Sequence Changes in a Helical Minibinder Against a TetR/AcrR Family Regulator

The target is a TetR/AcrR family transcriptional regulator from Proteus mirabilis, a member of a large family of bacterial DNA-binding proteins. The binder is a minibinder of 77 residues.

Target sequence: MRECYLLQVKHAVQKLDEVPTYDDKWQELTALFSLCVDHIYQCKNELIPLQEVISVLGWKEWEEIDANILIPRIQHCVDILFAEKQICAYSPAIVVNLIYGFITHIAINLKNEASLPKEACSDFKAIFADFLIGVKQASPQRHHHMA

Starting binder sequence: GEEREREVRDRLFDRFLSMAEDLKKVAERFRRRGTPHSRAALRFGKEFARFSARAVLPFLSPEQRERALRALEEVLS

The structures, and every gain or loss in binding described here, come from a structure prediction model's judgement of the interface; none of it is measured in the laboratory, and whether any of these designs really binds is unknown.

The site on the target is built mostly from helices. One end offers Leu50, Ile54, Trp59 and Trp62, a largely hydrophobic patch with charged Glu63 nearby. The middle mixes Asn97, Leu98, Tyr100, Phe102 and His105. Beyond it lie Ile106, Asn109, Lys111, Asn112 and Phe124, and another edge carries Tyr90, Phe131, Ile133 and Gly134. The binder lays two helices across this surface. In the starting model, helix 1 runs from Arg4, near target Ser55, to Phe30, near target Tyr90. Helix 2 supplies Phe44, Phe48 and Phe51, which meet target residues such as Phe102, Ile106 and Phe124.

The first mutant carries one substitution on helix 2, Ala55Ser. Should Ala55Ser be adopted, the target is predicted to be held more weakly, so the starting binder remains the current lead. Ala55 rests against target Asn109. With serine there, the model no longer places the binder confidently, and no new contacts can be read. Serine adds a polar hydroxyl to a small side chain, but the contacts do not show why that costs binding here.

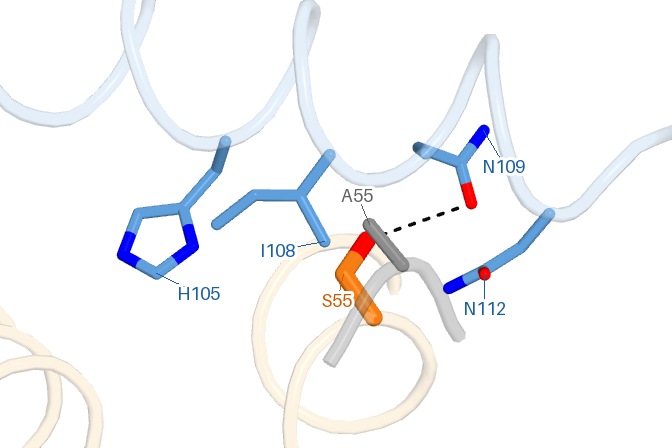
Ala55Ser in close-up, with the old side chain in gray, the new one in orange and target residues His105, Ile108, Asn109 and Asn112 in blue. Throughout, dashed lines are the polar contacts of just the one model drawn; the text goes by what most predictions agree on, which may be fewer bonds.

The next mutant combines Arg11Phe/Met19Val/Ser38Ala. When introduced into this binder, the three substitutions are predicted to improve binding to the target, and all are carried forward. Arg11 on helix 1 lies against target Trp59 and forms a salt bridge with Glu63. Phe11 gives up the salt bridge and touches Ile54 as well as Trp59. Val19 keeps the contact with target His105 but loses the one with Gly101, while residue 38 has no steady target contact in either form. An aromatic side chain plausibly suits the hydrophobic patch around Trp59, though the three changes are not separated.

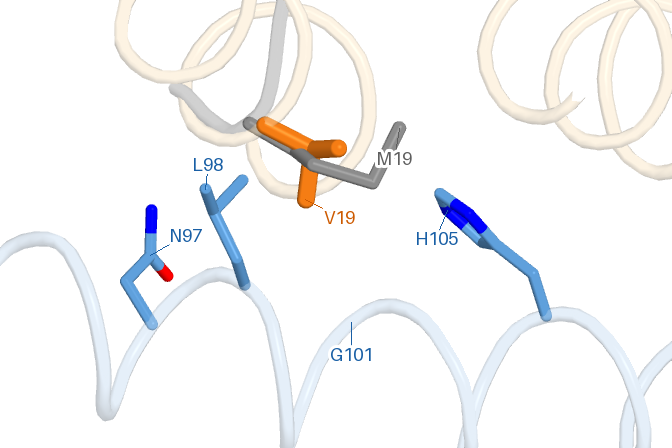
Met19Val in close-up, with target residues Asn97, Leu98, Gly101 and His105.

On this new lead, the next mutant carries Asp22Tyr/His37Glu/Glu47Arg. This binder is modelled as holding the target far more loosely, and the lead is unchanged. Asp22, on helix 1, packs against target Ile94 and Leu98 and hydrogen-bonds to Asn97. His37 touches target Ile133, and Glu47 has no steady partner. After the changes the model finds no dependable placement for the binder. Tyrosine is much bulkier than aspartate and lacks its charge, so it may fit poorly beside Asn97, but this mutant alone cannot say which substitution does the harm.

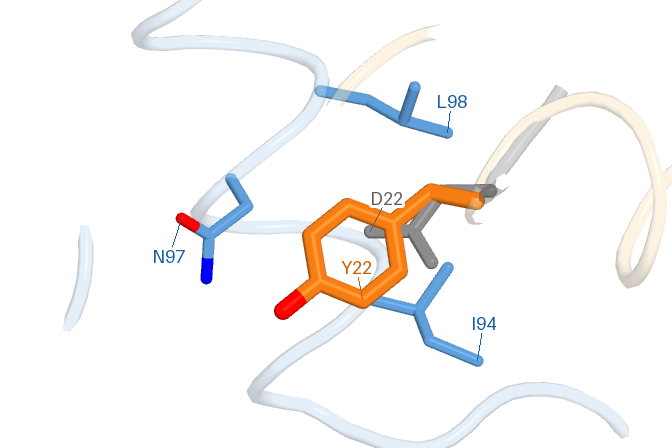
Asp22Tyr in close-up, with target residues Ile94, Asn97 and Leu98.

The next mutant tests His37Glu by itself. Should His37Glu be adopted, the target is predicted to be held more tightly, and the substitution joins the current lead. The preceding loss therefore lies with Asp22Tyr, Glu47Arg or the combination, not with His37Glu alone. Residue 37 sits at the start of helix 2, and glutamate still touches target Ile133, as histidine did. Elsewhere, Phe48 gains a contact with target His105 while Ala55 loses one with the same residue. These small shifts do not explain the improvement.

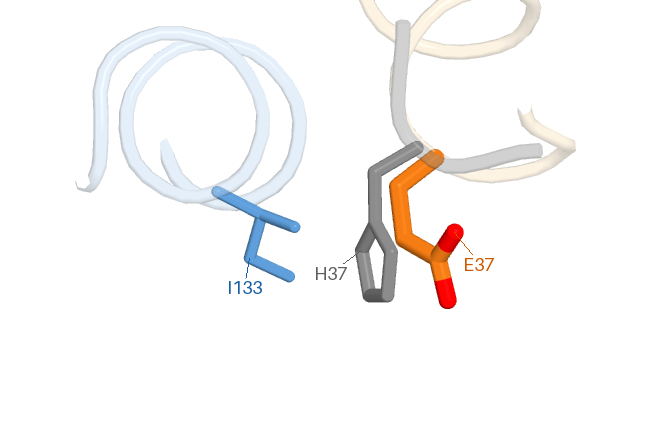
His37Glu in close-up, with target residue Ile133.

The mutant that follows carries Asp14Arg/Asp22Tyr/Ala55Ser. When introduced into this binder, the trio is expected to impair binding to the target severely, and none of it is kept. Asp14 has no steady target contact in the lead, Asp22 holds its place beside Ile94, Asn97 and Leu98, and Ala55 packs on Asn109. No trustworthy arrangement is predicted for the mutant. Asp22Tyr now appears in two failing combinations, which is consistent with a bulky aromatic being unwelcome near Asn97, but it has not been tested alone.

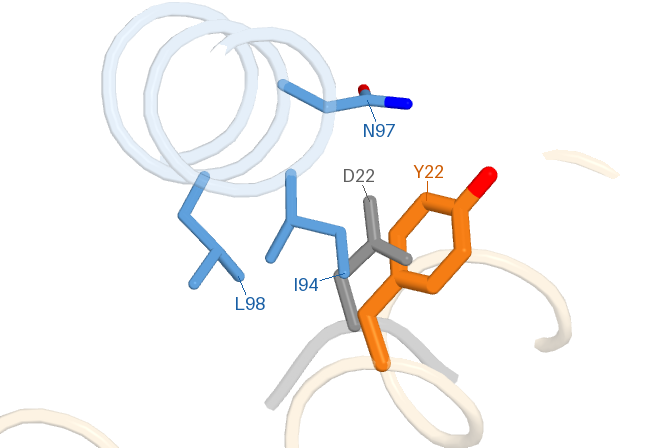
Asp22Tyr in close-up, in the mutant that also carries Asp14Arg and Ala55Ser, with target residues Ile94, Asn97 and Leu98.

Three helix 2 substitutions come next: Ser52Ala/Ala55Ser/Phe59Asp. This binder is predicted to hold the target far more tightly, and all three enter the lead. Ser52 both touches and hydrogen-bonds to target His105; Ala52 keeps only the touch. Ser55 now hydrogen-bonds to Asn109, and its backbone hydrogen-bonds to Asn112. Phe59 packs on target Gln51, whereas Asp59 forms a salt bridge with Lys111. On helix 1, Glu7 regains packing on Trp59 and adds a hydrogen bond to its backbone. Opposite charges at residue 59 and Lys111 probably help, but the gain belongs to the set. Ala55Ser, unfavorable by itself in the starting binder, is tolerated in this setting.

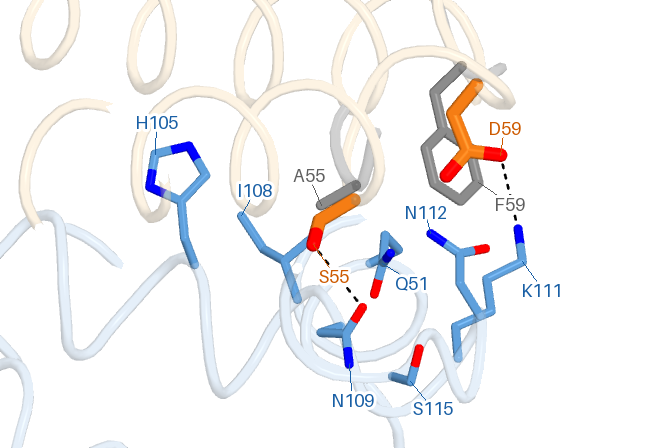
Ala55Ser and Phe59Asp in close-up, with target residues Gln51, His105, Ile108, Asn109, Lys111, Asn112 and Ser115.

Attention moves to the middle of helix 1 with Leu12Val/Arg15Tyr/Phe16Asn. Should these be adopted, the target is predicted to be held much more weakly, so the lead stands. In the lead, Leu12 packs on target Gln51 and Ile108, Arg15 hydrogen-bonds to Asn97 and lies against Tyr100, and Phe16 only grazes His105. The mutant has no reliable modelled interface. Tyrosine lacks arginine's charge and valine is smaller than leucine, so either could weaken this stretch, as could the loss of Phe16.

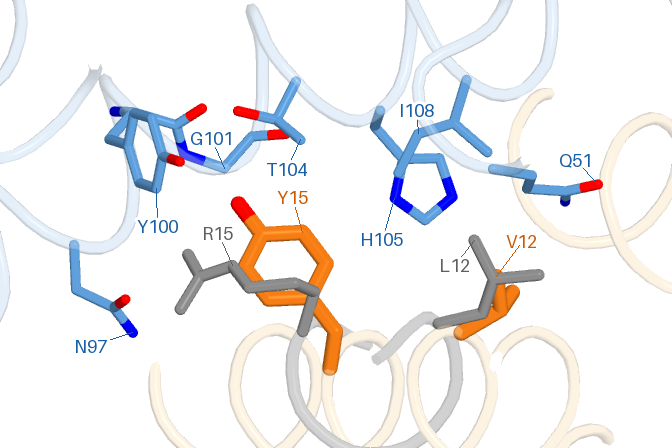
Arg15Tyr and Leu12Val in close-up, with target residues Gln51, Asn97, Tyr100, Gly101, Thr104, His105 and Ile108.

The next mutant is Glu7Asp/Asp10Glu/Arg29Glu. When introduced into this binder, the three have essentially no predicted effect on binding to the target, and they are not adopted. Asp7 keeps the hydrogen bond to the backbone of Trp59 but loses Glu7's packing on Gly58 and Trp59. Glu10, one carbon longer than aspartate, packs on Trp59 where Asp10 made only slight contact. Glu29 still touches Tyr90 but no longer Ala89. Small gains and losses may offset one another.

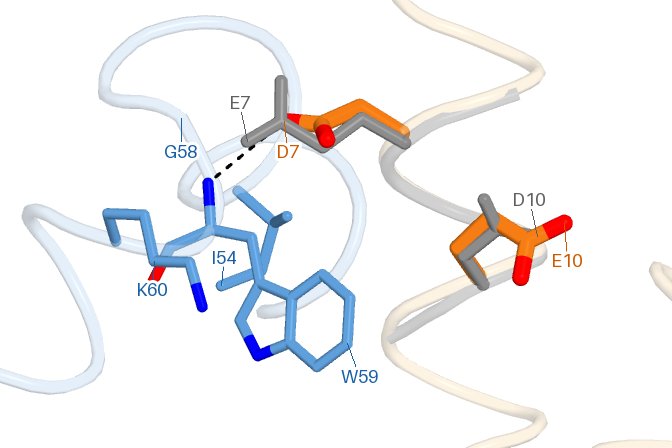
Glu7Asp and Asp10Glu in close-up, with target residues Ile54, Gly58, Trp59 and Lys60.

A single reversal follows, Ala52Ser. This binder is modelled as gripping the target far more loosely than the lead, so alanine stays. Ser52 still touches target His105, but the hydrogen bond it made before does not return. Farther away, Glu7 loses its contact with Gly58 and its hydrogen bond to the backbone of Trp59, and Val8 loses Gln51. In the present lead, then, alanine at 52 clearly matters to the prediction. The local contact does not explain why, though the added polar group may be poorly accommodated.

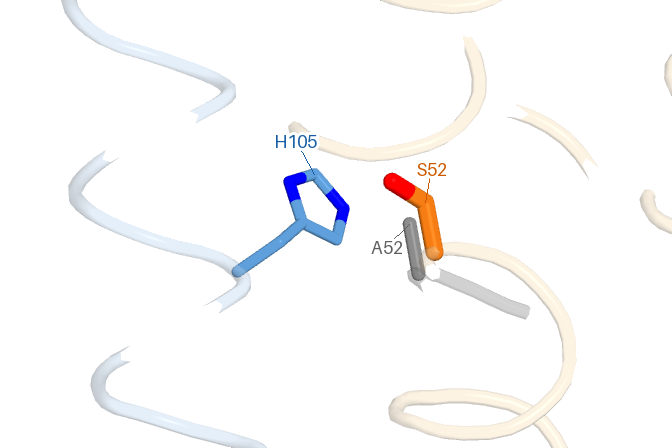
Ala52Ser in close-up, with target residue His105.

The next mutant carries Asp22Ser/Arg29Gln/Phe48Ile. Should they be adopted, the target is predicted to be held much more weakly, and the lead is retained. Ser22 keeps the hydrogen bond to Asn97 and the contact with Leu98, but loses Ile94. Gln29 keeps Tyr90 and loses Ala89. Ile48 exchanges His105 for Ile127 while staying on Phe102. Arg15 also shifts, giving up Asn97 and Tyr100 for Thr104, and Lys25 gains Ile94. Replacing an aromatic ring at 48 may be costly beside Phe102, but the blame is shared.

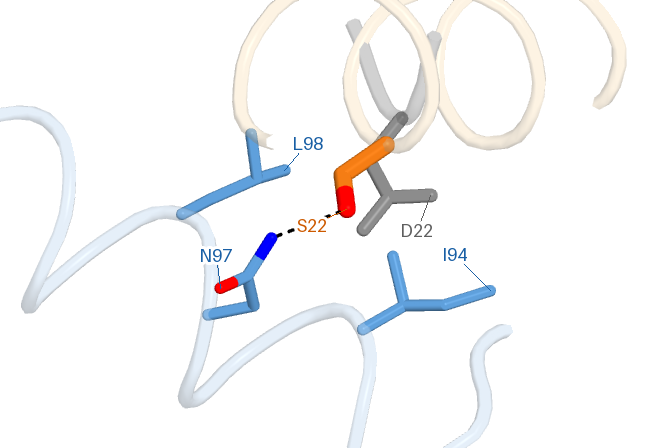
Asp22Ser in close-up, with target residues Ile94, Asn97 and Leu98.

Next comes Arg15Asn/Phe16Asp/Phe48Tyr. When introduced into this binder, the three are predicted to impair binding to the target badly, and none is kept. The lead's Arg15 serves Asn97 and Tyr100, Phe16 sits at the margin near His105, and Phe48 packs on Phe102 and His105. None of these contacts can be read confidently in the mutant. Asparagine is shorter than arginine and uncharged, which may leave Asn97 and Tyr100 poorly served; the other two changes could contribute equally.

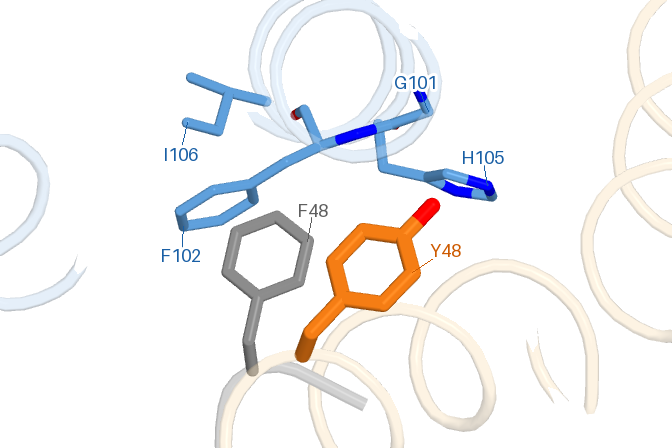
Phe48Tyr in close-up, with target residues Gly101, Phe102, His105 and Ile106.

The following mutant is Arg29Ser/Phe30Tyr/Ser55Pro. This one is expected to bind the target much more loosely, leaving the lead in place. Ser29 gains a hydrogen bond to Tyr90 but loses Ala89. Tyr30 keeps Tyr90 and Gly134 and loses Phe131 and Val135. Pro55 still touches Asn109, without the hydrogen bonds to Asn109 and Asn112. Glu7 and Phe11 lose contacts at the far end of helix 1 too. Proline generally fits badly within a helix, a likely but unisolated source of trouble.

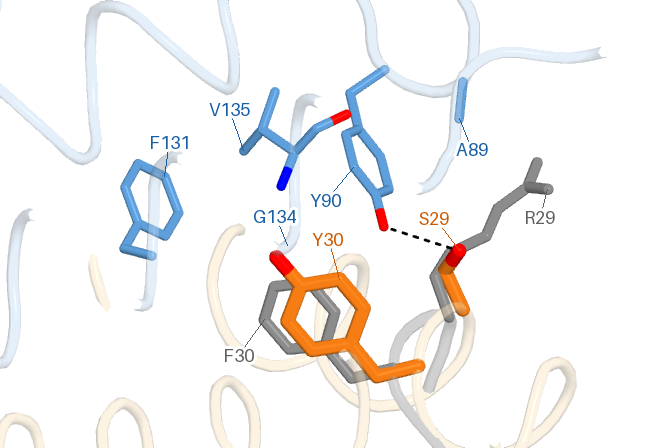
Phe30Tyr and Arg29Ser in close-up, with target residues Ala89, Tyr90, Phe131, Gly134 and Val135.

The next set is Phe11Tyr/Arg29Phe/Phe48Ile. Should it be adopted, the target is predicted to be held far more weakly, so the lead persists. Phe11 in the lead reaches Leu50, Ile54, Trp59 and Trp62. Tyr11 gains a hydrogen bond to target Tyr100 but keeps only Trp59 from that group. Phe29 retains both of arginine's contacts, and Ile48 loses His105. Tyrosine's hydroxyl may sit poorly in so hydrophobic a patch, although Phe48Ile also recurs here.

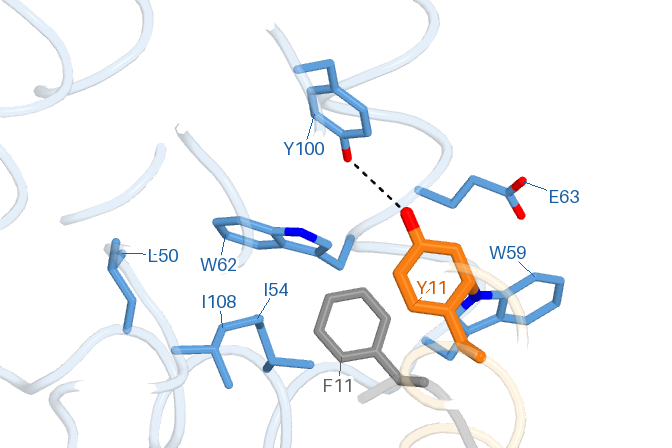
Phe11Tyr in close-up, with target residues Leu50, Ile54, Trp59, Trp62, Glu63, Tyr100 and Ile108.

Helix 2 is changed again with Ala41Val/Phe51Val/Ser55Leu. When introduced into this binder, these are predicted to impair binding to the target strongly, and they are dropped. Phe51 fills a hydrophobic area formed by Ile106, Leu116 and Phe124, beside Asn109. Ala41 skims Asp130, Phe131 and Gly134, and Ser55 bonds to Asn109 and Asn112. The mutant yields no dependable interface. Valine is much smaller than phenylalanine, and leucine's side chain cannot hydrogen-bond, so both changes plausibly hurt.

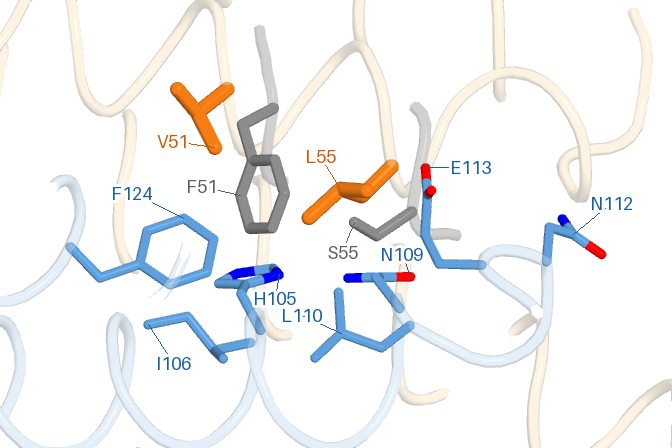
Ser55Leu and Phe51Val in close-up, with target residues His105, Ile106, Asn109, Leu110, Asn112, Glu113 and Phe124.

A lone substitution on helix 1 follows, Leu23Ile. This binder is predicted to hold the target far more loosely, and leucine remains. Leu23 packs on target Leu98; Ile23 hardly reaches it. The two side chains are equal in size and similarly hydrophobic, so the difference probably lies in their branching.

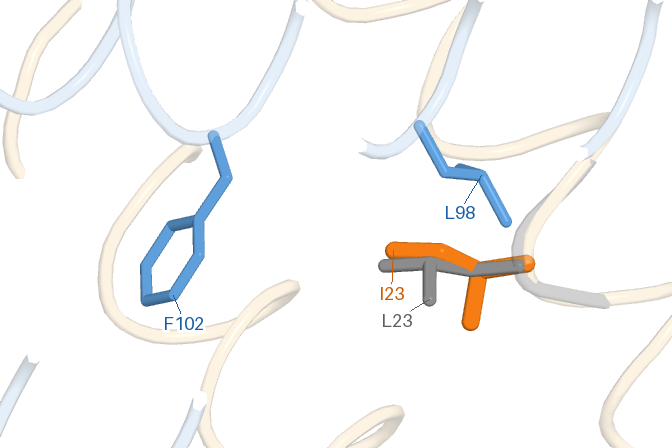
Leu23Ile in close-up, with target residues Leu98 and Phe102.

Residue 52 is revisited with Ala52Val. Should Ala52Val be adopted, the target is predicted to be held much more weakly, and alanine is kept. Val52 still touches His105, yet Arg4 loses its hydrogen bond to the backbone of Ser55, and Glu7 loses Gly58 and its bond to the backbone of Trp59. Valine's extra bulk may be hard to fit here.

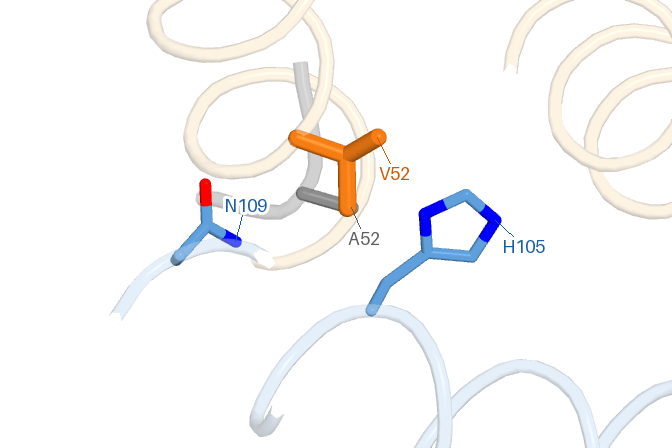
Ala52Val in close-up, with target residues His105 and Asn109.

The best design overall is thus the mutant that gained Ser52Ala/Ala55Ser/Phe59Asp, on top of Arg11Phe/Met19Val/Ser38Ala and His37Glu. It is predicted to bind far better than the starting binder.

Final binder sequence: GEEREREVRDFLFDRFLSVAEDLKKVAERFRRRGTPEARAALRFGKEFARFAARSVLPDLSPEQRERALRALEEVLS

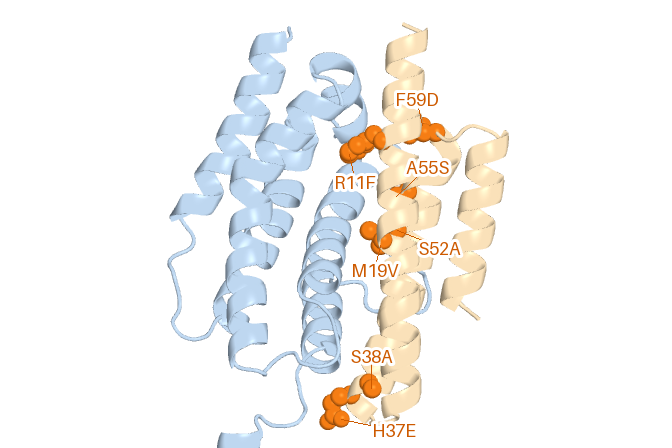
The whole final complex, with the target in pale blue, the binder in pale orange and the side chains that differ from the start as orange spheres.

Taken together, the predictions favor a binder whose two helices match a largely hydrophobic surface while meeting its few polar groups precisely. On helix 1, position 11 favors phenylalanine against Leu50, Ile54, Trp59 and Trp62, and position 23 favors leucine against Leu98, the latter shown by a single substitution. Aspartate at 22 and arginine at 15 serve Asn97 and its neighbors; every replacement tried there sits in a losing combination, so their importance is likely, not proven. Position 29 is less clear, since glutamate is tolerated within a neutral set.

On helix 2, phenylalanine at 48 and 51 appears to suit Phe102 and the Ile106, Leu116 and Phe124 area, again with the doubt that combined changes bring. Position 52 wants alanine: both serine and valine, tested alone, are predicted to cost a great deal. Serine at 55 can bond to Asn109 and Asn112, but its value depends on its surroundings, and aspartate at 59 offers Lys111 an opposite charge. Glutamate at 37 is favored for reasons the contacts leave open. What to avoid, on these predictions, is added bulk or polarity at 52 and a change of branching at 23, and, more tentatively, tyrosine at 22, smaller side chains at 48 or 51, and proline or leucine at 55.